The target is a pectinesterase inhibitor domain-containing protein from Jatropha curcas: MSSKFFYFALFLAMISTSHQASEFVTQSCAKTLFKDLCTTALESSSPTDLEGLTKDALNVLSTNGTERVKLSSELQETASDPNVKEVLVECSKAYEGVTKKLKDSAAAFDSKAYGDLTKWVTAAMTGSQKCSEAFKAKPDITSPLAAANTEYNKLCNIVFAFFNILAKS

The starting binder is a 79-residue minibinder: MEEQKRKLIEIAEEYDDEDAEESIEKVENVEGKSKEEILELGNDIIFVPMKNNDGSPEGLKDLLEKADLVADLINELVA

Modelled complex:
């Protein structure tokens, strides 16, 4: 009873502690439209409050934007159609511009200027939309970035949902 | 469903904006859409007032209220 029961009880306590940390993230993400994406994107976050979680979300969004620039650059190297390459160049520019602004927003988050922060997130969504619209202008082309742009926009919405809660508190 | 659609359209109709017009069409055709498509529509509708926000304290308050209402209506549609 003694040592085996002790290790089983200790294991259960460790699971409960880990679940409590994930519980704050899960509860915060439940306030967003995209709770599964939110929970997955922030599963490694260990915040003590929503402000810390929101800063982590801004960093995830910024990293996601950098990954979109990299993806677009890789697709440019393999695209055979010059019209597809041209649109991918425009997409890279759009994501680069907004990624820098988001990085600055994460660094300045402690100022609690949620109006300005909302402006930067709106700029990020606009950049993703410009990329999608450039492909729509060429109706014979299926966008290789459609799923990536949709995910990016959902992450923008998650960040905005957290700003909304913080601005009211 | 018709009440939630009407209220979502009412929010988007406030704006003279091409994205608002597109969102209204999507709301009118929401029947038979997947849960994920309806959630994405919610994001499209929220983006309209975000784009048109003037950055004032009053504008931010209005945007936040609309975002809450859109989220509630979308969650009712997918329930």
């Amino acid at each position: 009873m003694s040592s085996k029961f002790f290790y089983f009880a200790l294991f259960l306590a460790m699971i409960s502690t880990s679940h409590q940390a994930s519980e704050f993230v899960t509860q915060s993400c439940a306030k967003t439209l995209f709770k599964d994406l939110c929970t997955t994107a922030l599963e490694s976050s260990s915040p003590t409050d929503l402000e810390g979680l929101t800063k982590d979300a801004l960093n995830v969004l910024s990293t996601n934007g950098t990954e979109r620039v990299k993806l677009s650059s890789e697709l440019q190297e393999t695209a055979s159609d010059p019209n597809v390459k041209e649109v991918l160049v425009e997409c890279s520019k759009a994501y680069e511009g907004v990624t820098k602004k988001l990085k600055d927003s994460a660094a300045a988050f402690d100022s609690k200027a949620y109006g300005d922060l909302t402006k930067w997130v709106t700029a990020a969504m606009t950049g993703s939309q410009k990329c999608s619209e450039a492909f729509k202008a060429k109706p014979d082309i299926t966008s290789p970035l459609a799923a990536a742009n949709t995910e990016y926009n959902k992450l923008c919405n998650i960040v905005f949902a957290f700003f909304n809660i913080l601005a009211k508190s | 469903m018709e009440e939630q659609k009407r209220k979502l359209i009412e929010i988007a109709e406030e704006y003279d904006d091409e994205d608002a017009e597109e969102s209204i069409e999507k709301v009118e055709n929401v029947e038979g859409k997947s849960k994920e498509e309806i959630l994405e529509l919610g994001n499209d509708i929220i983006f309209v007032p975000m784009k048109n926000n003037d950055g004032s304290p009053e504008g931010l308050k209005d945007l936040l209220e609309k975002a809450d209402l859109v989220a509630d209506l979308i969650n009712e549609l997918v329930a």

The site is a largely helical face of the target. Binder helices 3 and 4 surround target F160 and reach M125 and the loop residues L33 and F34, while their acidic side chains pair with target K154 and K168. All structures and binding outcomes here are computed by a prediction model, not measured. Each candidate is made from, and compared with, the best design so far, called the parent.

## Candidate 1: E40D/L63V

Binder E40, in helix 3, forms a salt bridge with target K154 and lies against it; L63, in helix 4, touches target F160. With E40D/L63V, predicted affinity falls sharply. D40 keeps the bridge but loses the packing, and V63 still reaches F160. Shortening either side chain could loosen the fit.

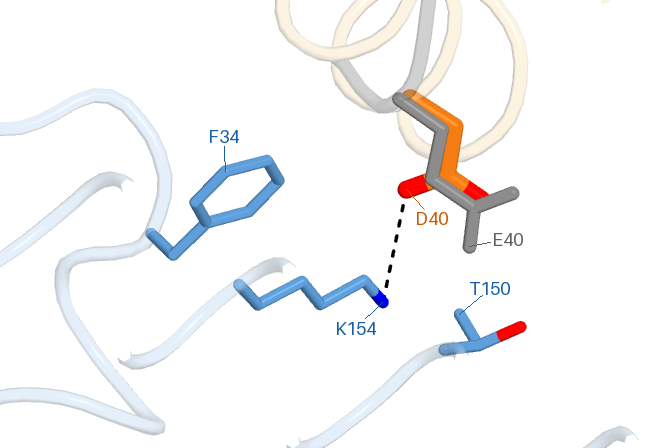
E40D beside target F34, T150 and K154, with the old side chain gray, the new one orange and target residues blue. In every panel, a dashed line is a polar contact in that particular model; some don't hold up in repeat predictions, and the text doesn't count them.

## Candidate 2: E40W

Here the K154 partner, E40, is changed alone. The model says E40W greatly weakens the interface. Tryptophan touches target F34, T150, N153 and K154, but the binder shifts and its L39 leaves F34. Broader contact apparently cannot make up for the missing charge and the displacement.

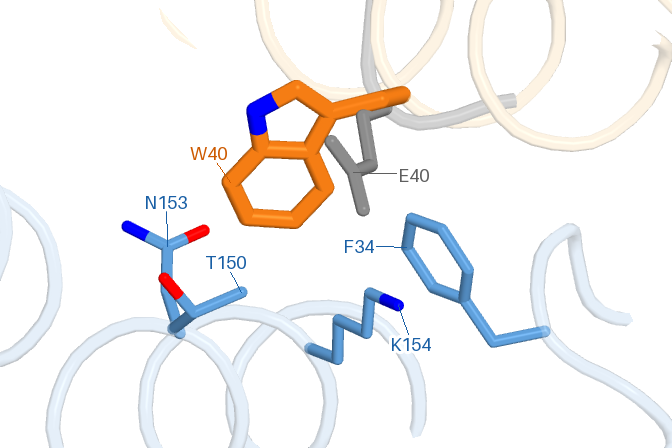
E40W with target F34, T150, N153 and K154.

## Candidate 3: L39F/E40Q

Binder L39 rests on target F34, next to the E40 salt bridge. All told, the L39F/E40Q variant is predicted to bind far more weakly. The model finds no reliable placement for it, so neither the added bulk nor the lost charge can be singled out.

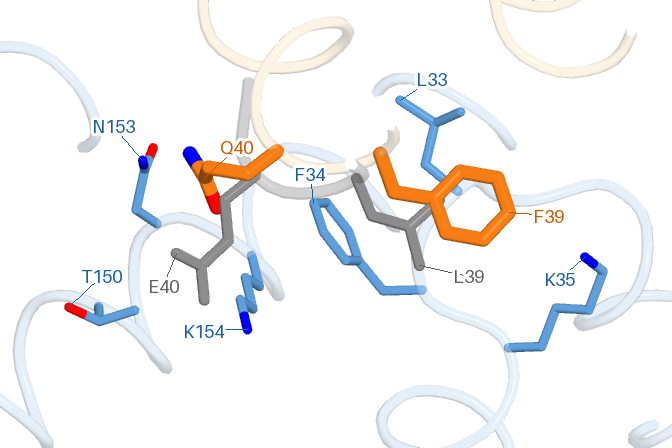
L39F/E40Q near target L33, F34 and K154.

## Candidate 4: F47V

Binder F47, in helix 3, lies across target M125, T126 and Q129. Per the model, F47V lowers affinity drastically. The docking becomes uncertain, plausibly because valine is too small to cover this patch.

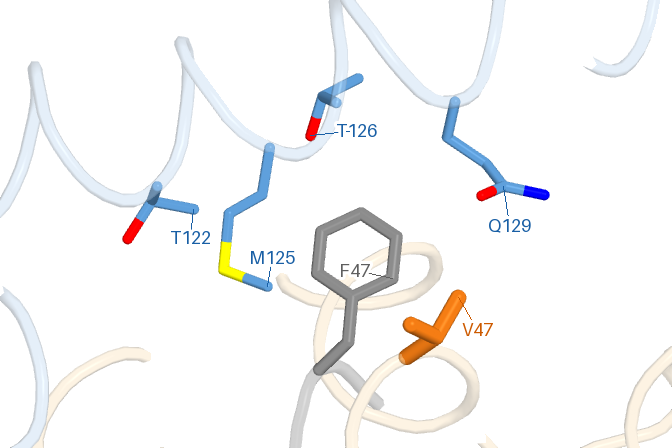
F47V near target M125, T126 and Q129.

## Candidate 5: L39N

Binder L39 offers a nonpolar surface to target F34. If we introduce L39N, we see much looser predicted binding. Asparagine still touches F34 and hydrogen-bonds to the backbone of target L33, but binder N43 loses its bond to the backbone of target N153. A polar amide seems a poor substitute for leucine against this hydrophobic loop.

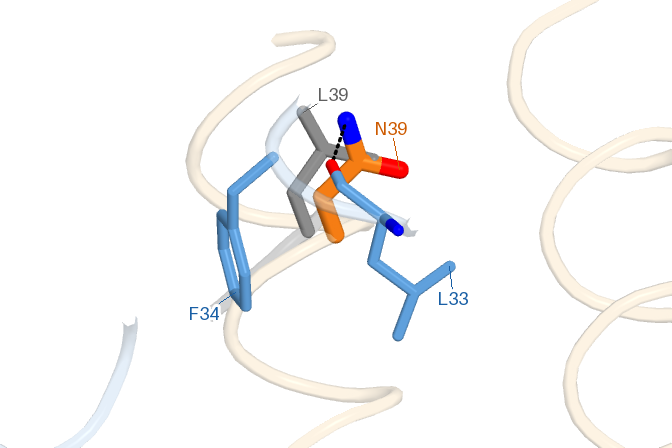
L39N beside target L33 and F34.

## Candidate 6: L64H/D72A

In helix 4, binder L64 touches target F160 and N164, with a backbone hydrogen bond to N164; D72 has no lasting target contact. With L64H/D72A, computed affinity rises. H64 hydrogen-bonds to N164 and nestles against it and target A167, while A72 stays clear of the target. A ring that can both pack and hydrogen-bond may suit this partly polar spot, although removing the charge at 72 could also contribute.

This candidate becomes the parent. In its structure, binder L39 also reaches target L33, and binder E22 forms a salt bridge with target K136.

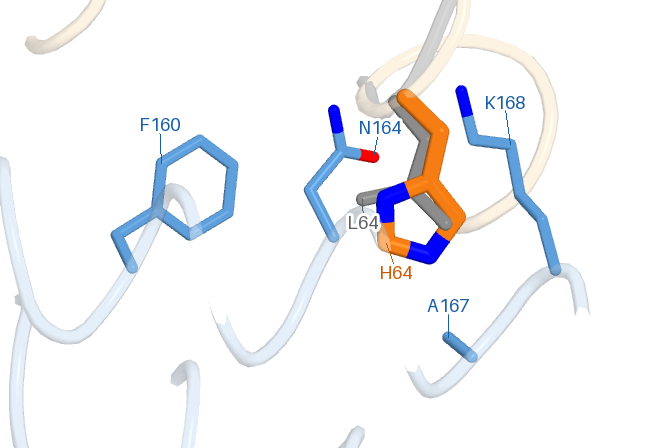
L64H with target F160, N164, A167 and K168.

## Candidate 7: F47V

In the new parent, binder F47 still spans target M125, T126 and Q129. The model says F47V severely weakens the interface. Valine reaches only M125, binder I46 loses target F160, and the E22 bridge disappears. The poor result in both backgrounds suggests that this position needs a large side chain.

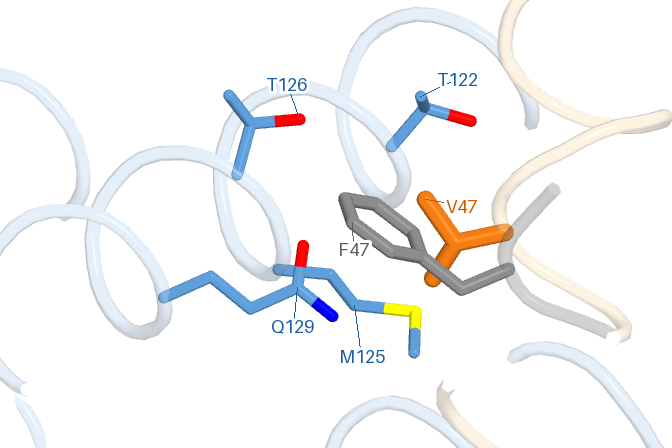
F47V with target T122, M125, T126 and Q129.

## Candidate 8: E36R/L39M

Binder E36, in helix 3, makes a second salt bridge to target K154, and L39 touches target L33 and F34. All told, the E36R/L39M variant is expected to bind far more weakly. R36 finds no stable partner, and M39 retains only L33. Placing a positive charge near the lysine and losing contact with F34 are both plausible costs.

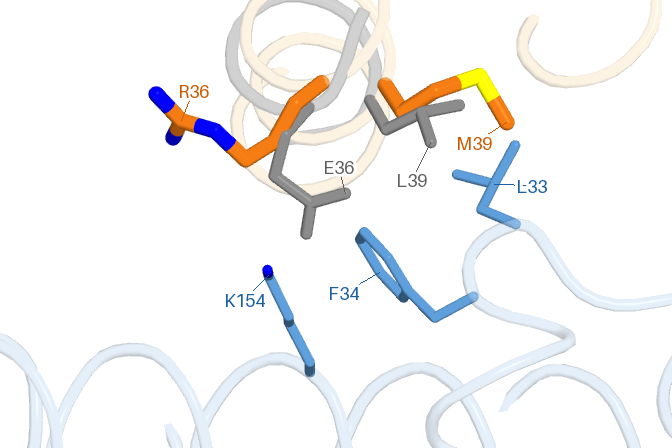
E36R/L39M near target L33, F34 and K154.

## Candidate 9: E40K/L63I

Binder E40 pairs with target K154, and L63 sits against target F160. Per the model, E40K/L63I lowers affinity steeply. I63 keeps F160, but K40 merely grazes target F34. Reversing the charge beside K154 is the likelier cause, though the change at 63 is not tested alone.

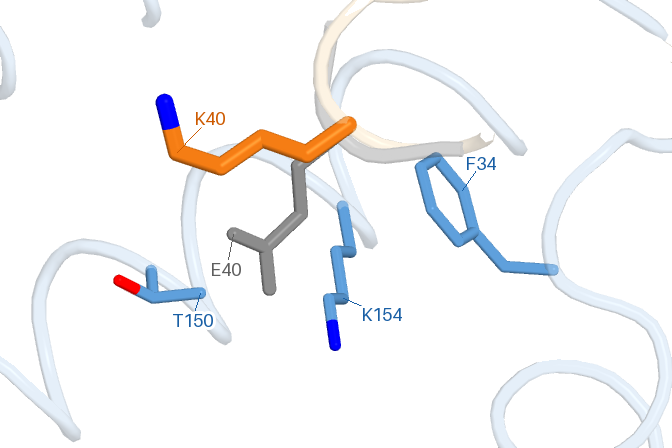
E40K near target F34, T150 and K154.

## Candidate 10: A71H

Binder A71, in helix 4, only brushes target L33. If we introduce A71H, predicted binding holds about steady. Histidine leans on L33 and hydrogen-bonds to the backbone of target K31, while the E22 bridge is lost. This edge of the site appears to have room for a ring without rewarding it, and the parent is kept.

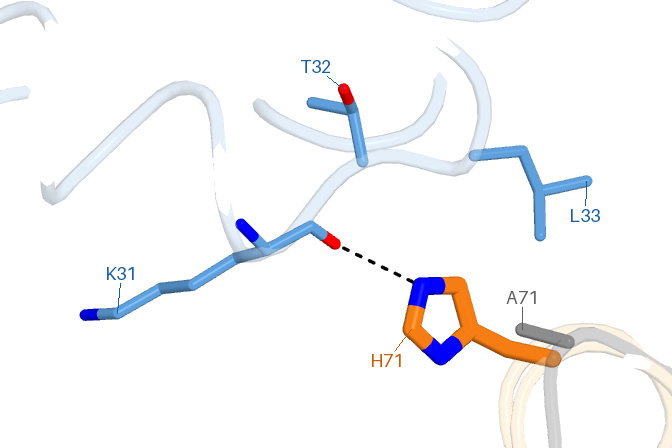
A71H beside target K31, T32 and L33.

## Candidate 11: L39F/D68T

Binder L39 touches target L33 and F34; D68, in helix 4, hydrogen-bonds to target N164 and forms a salt bridge with K168. With L39F/D68T, modelled affinity falls a long way. The binder shifts, F39 retains only F34, and T68 makes no persistent contact. The bulkier ring, the lost polar interactions or both may be responsible.

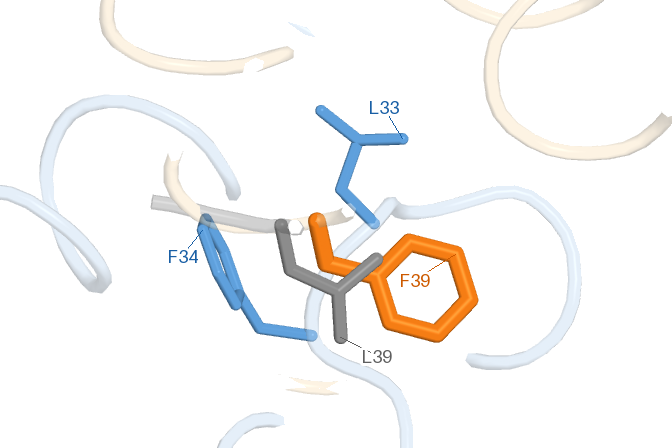
L39F beside target L33 and F34.

## Candidate 12: L60F

Binder L60, in helix 4, rests on target G115. The model says L60F weakens the interface considerably. Phenylalanine adds contacts with target Y114 and T118, but the packing around target F160 rearranges: binder F47 and H64 gain it and I46 loses it. Glycine lets a neighbor approach the backbone closely, so a larger ring here may disturb how the helices sit.

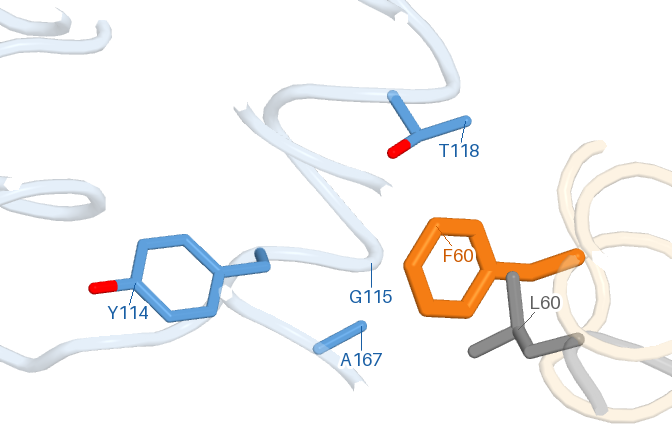
L60F with target Y114, G115 and T118.

## Candidate 13: D68Q

Binder D68 engages both N164 and K168 of the target. All told, the D68Q variant is predicted to bind more weakly. Glutamine lies along K168 and hydrogen-bonds to it, but the salt bridge and the bond to N164 are gone. A neutral amide seems only a partial replacement for the carboxylate.

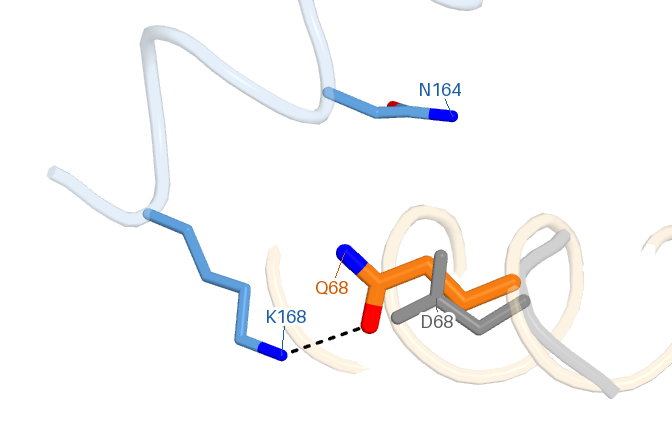
D68Q with target N164 and K168.

## Candidate 14: D19Y/I46Y

Binder D19, in helix 2, sits near the like charge of target E133; I46, in helix 3, touches target F160. Per the model, D19Y/I46Y lowers affinity. Y19 removes the like-charge pairing and rests on target Q129, and Y46 still meets F160. These contacts do not explain the decline.

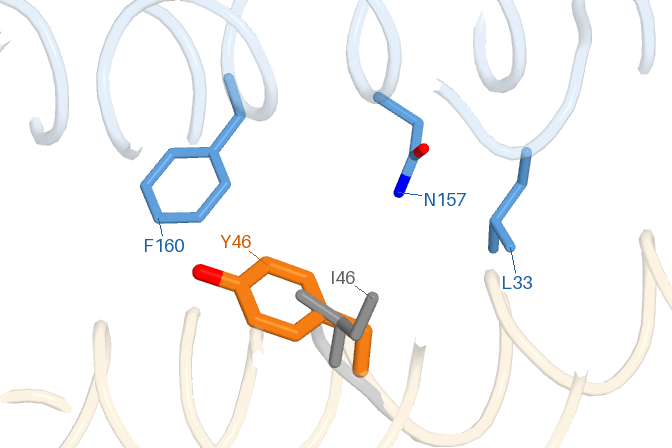
I46Y near target L33, N157 and F160.

## Candidate 15: N43M

Binder N43, in helix 3, touches target F34 and N157 and hydrogen-bonds to N157 and the backbone of N153. If we introduce N43M, we see tighter predicted binding. Methionine gives up those bonds but fits among target F34, M125, N153, K154 and N157. Its long, flexible, nonpolar side chain probably fills this space better and costs less to remove from water. Although the E22 bridge and the contact of binder F47 with target Q129 are lost, this candidate becomes the parent.

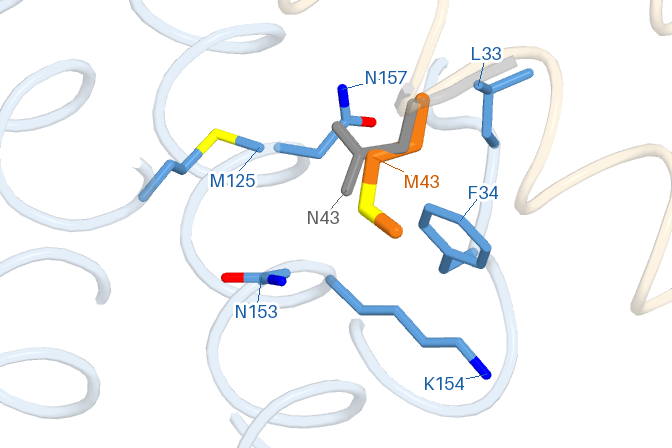
N43M among target F34, M125, N153, K154 and N157.

## Candidate 16: M50F

Binder M50, in helix 3, lies among target T122, M125 and F160. With M50F, predicted affinity drops heavily. The ring keeps F160 and gains target T118, but loses T122 and M125. Rigid phenylalanine apparently cannot follow the surface as methionine does.

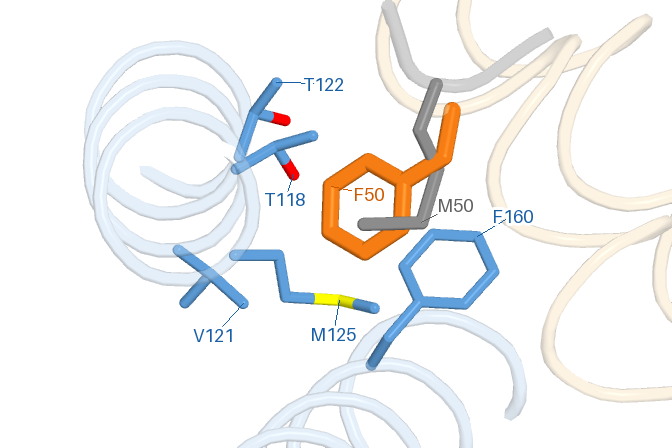
M50F with target T118, T122, M125 and F160.

## Candidate 17: E36Q/I46Y

Binder E36 pairs with target K154, and I46 touches target F160. The model says E36Q/I46Y greatly weakens the interface. Q36 only skims target F34 and K154, while Y46 meets N157 and F160. The lost salt bridge is a likely cost, but tyrosine at 46 may share the blame, since both candidates containing it fall behind their parents.

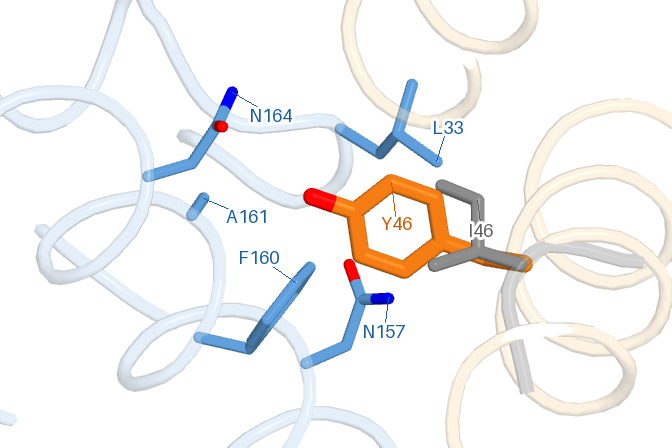
I46Y with target N157, F160 and N164.

## The final design

The best design is candidate 15, which carries N43M/L64H/D72A: MEEQKRKLIEIAEEYDDEDAEESIEKVENVEGKSKEEILELGMDIIFVPMKNNDGSPEGLKDLHEKADLVAALINELVA

Its interface is modelled with confidence, and it is predicted to bind far more strongly than the starting binder.

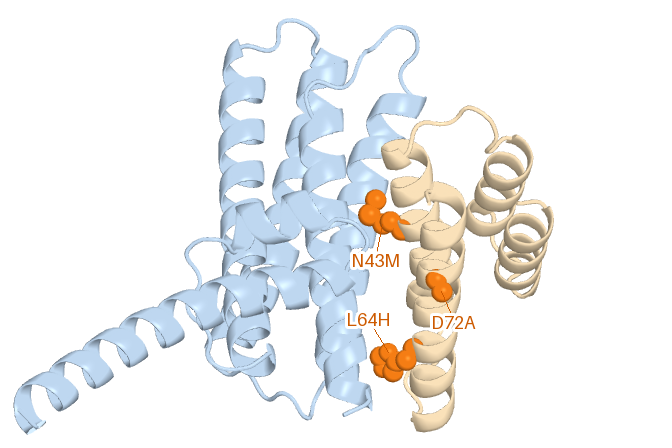
The final complex, with the target pale blue, the binder pale orange and side chains that differ from the start as orange spheres.

## What this target wants

The predictions favor a closely fitted nonpolar core. On binder helix 3, this means leucine at 39 against target L33 and F34, methionine at 43 between F34 and M125, a large ring at 47 over M125 and T126, and flexible methionine at 50. Binder I46, L63 and A67 surround target F160, and L60 covers G115.

Around this core, the model prefers glutamates at binder 36 and 40 for target K154, and aspartate at 68 for N164 and K168. Histidine at 64, facing N164 and A167, is favored in combination with alanine at 72. The evidence for 36, 46 and 63 likewise comes only from paired changes.

The predictions argue against removing the acids that face the target lysines, shrinking F47, making position 39 polar, or placing aromatic rings at 40, 50 or 60. Extra contacts alone do not bring better predicted binding; shape and charge appear to matter more.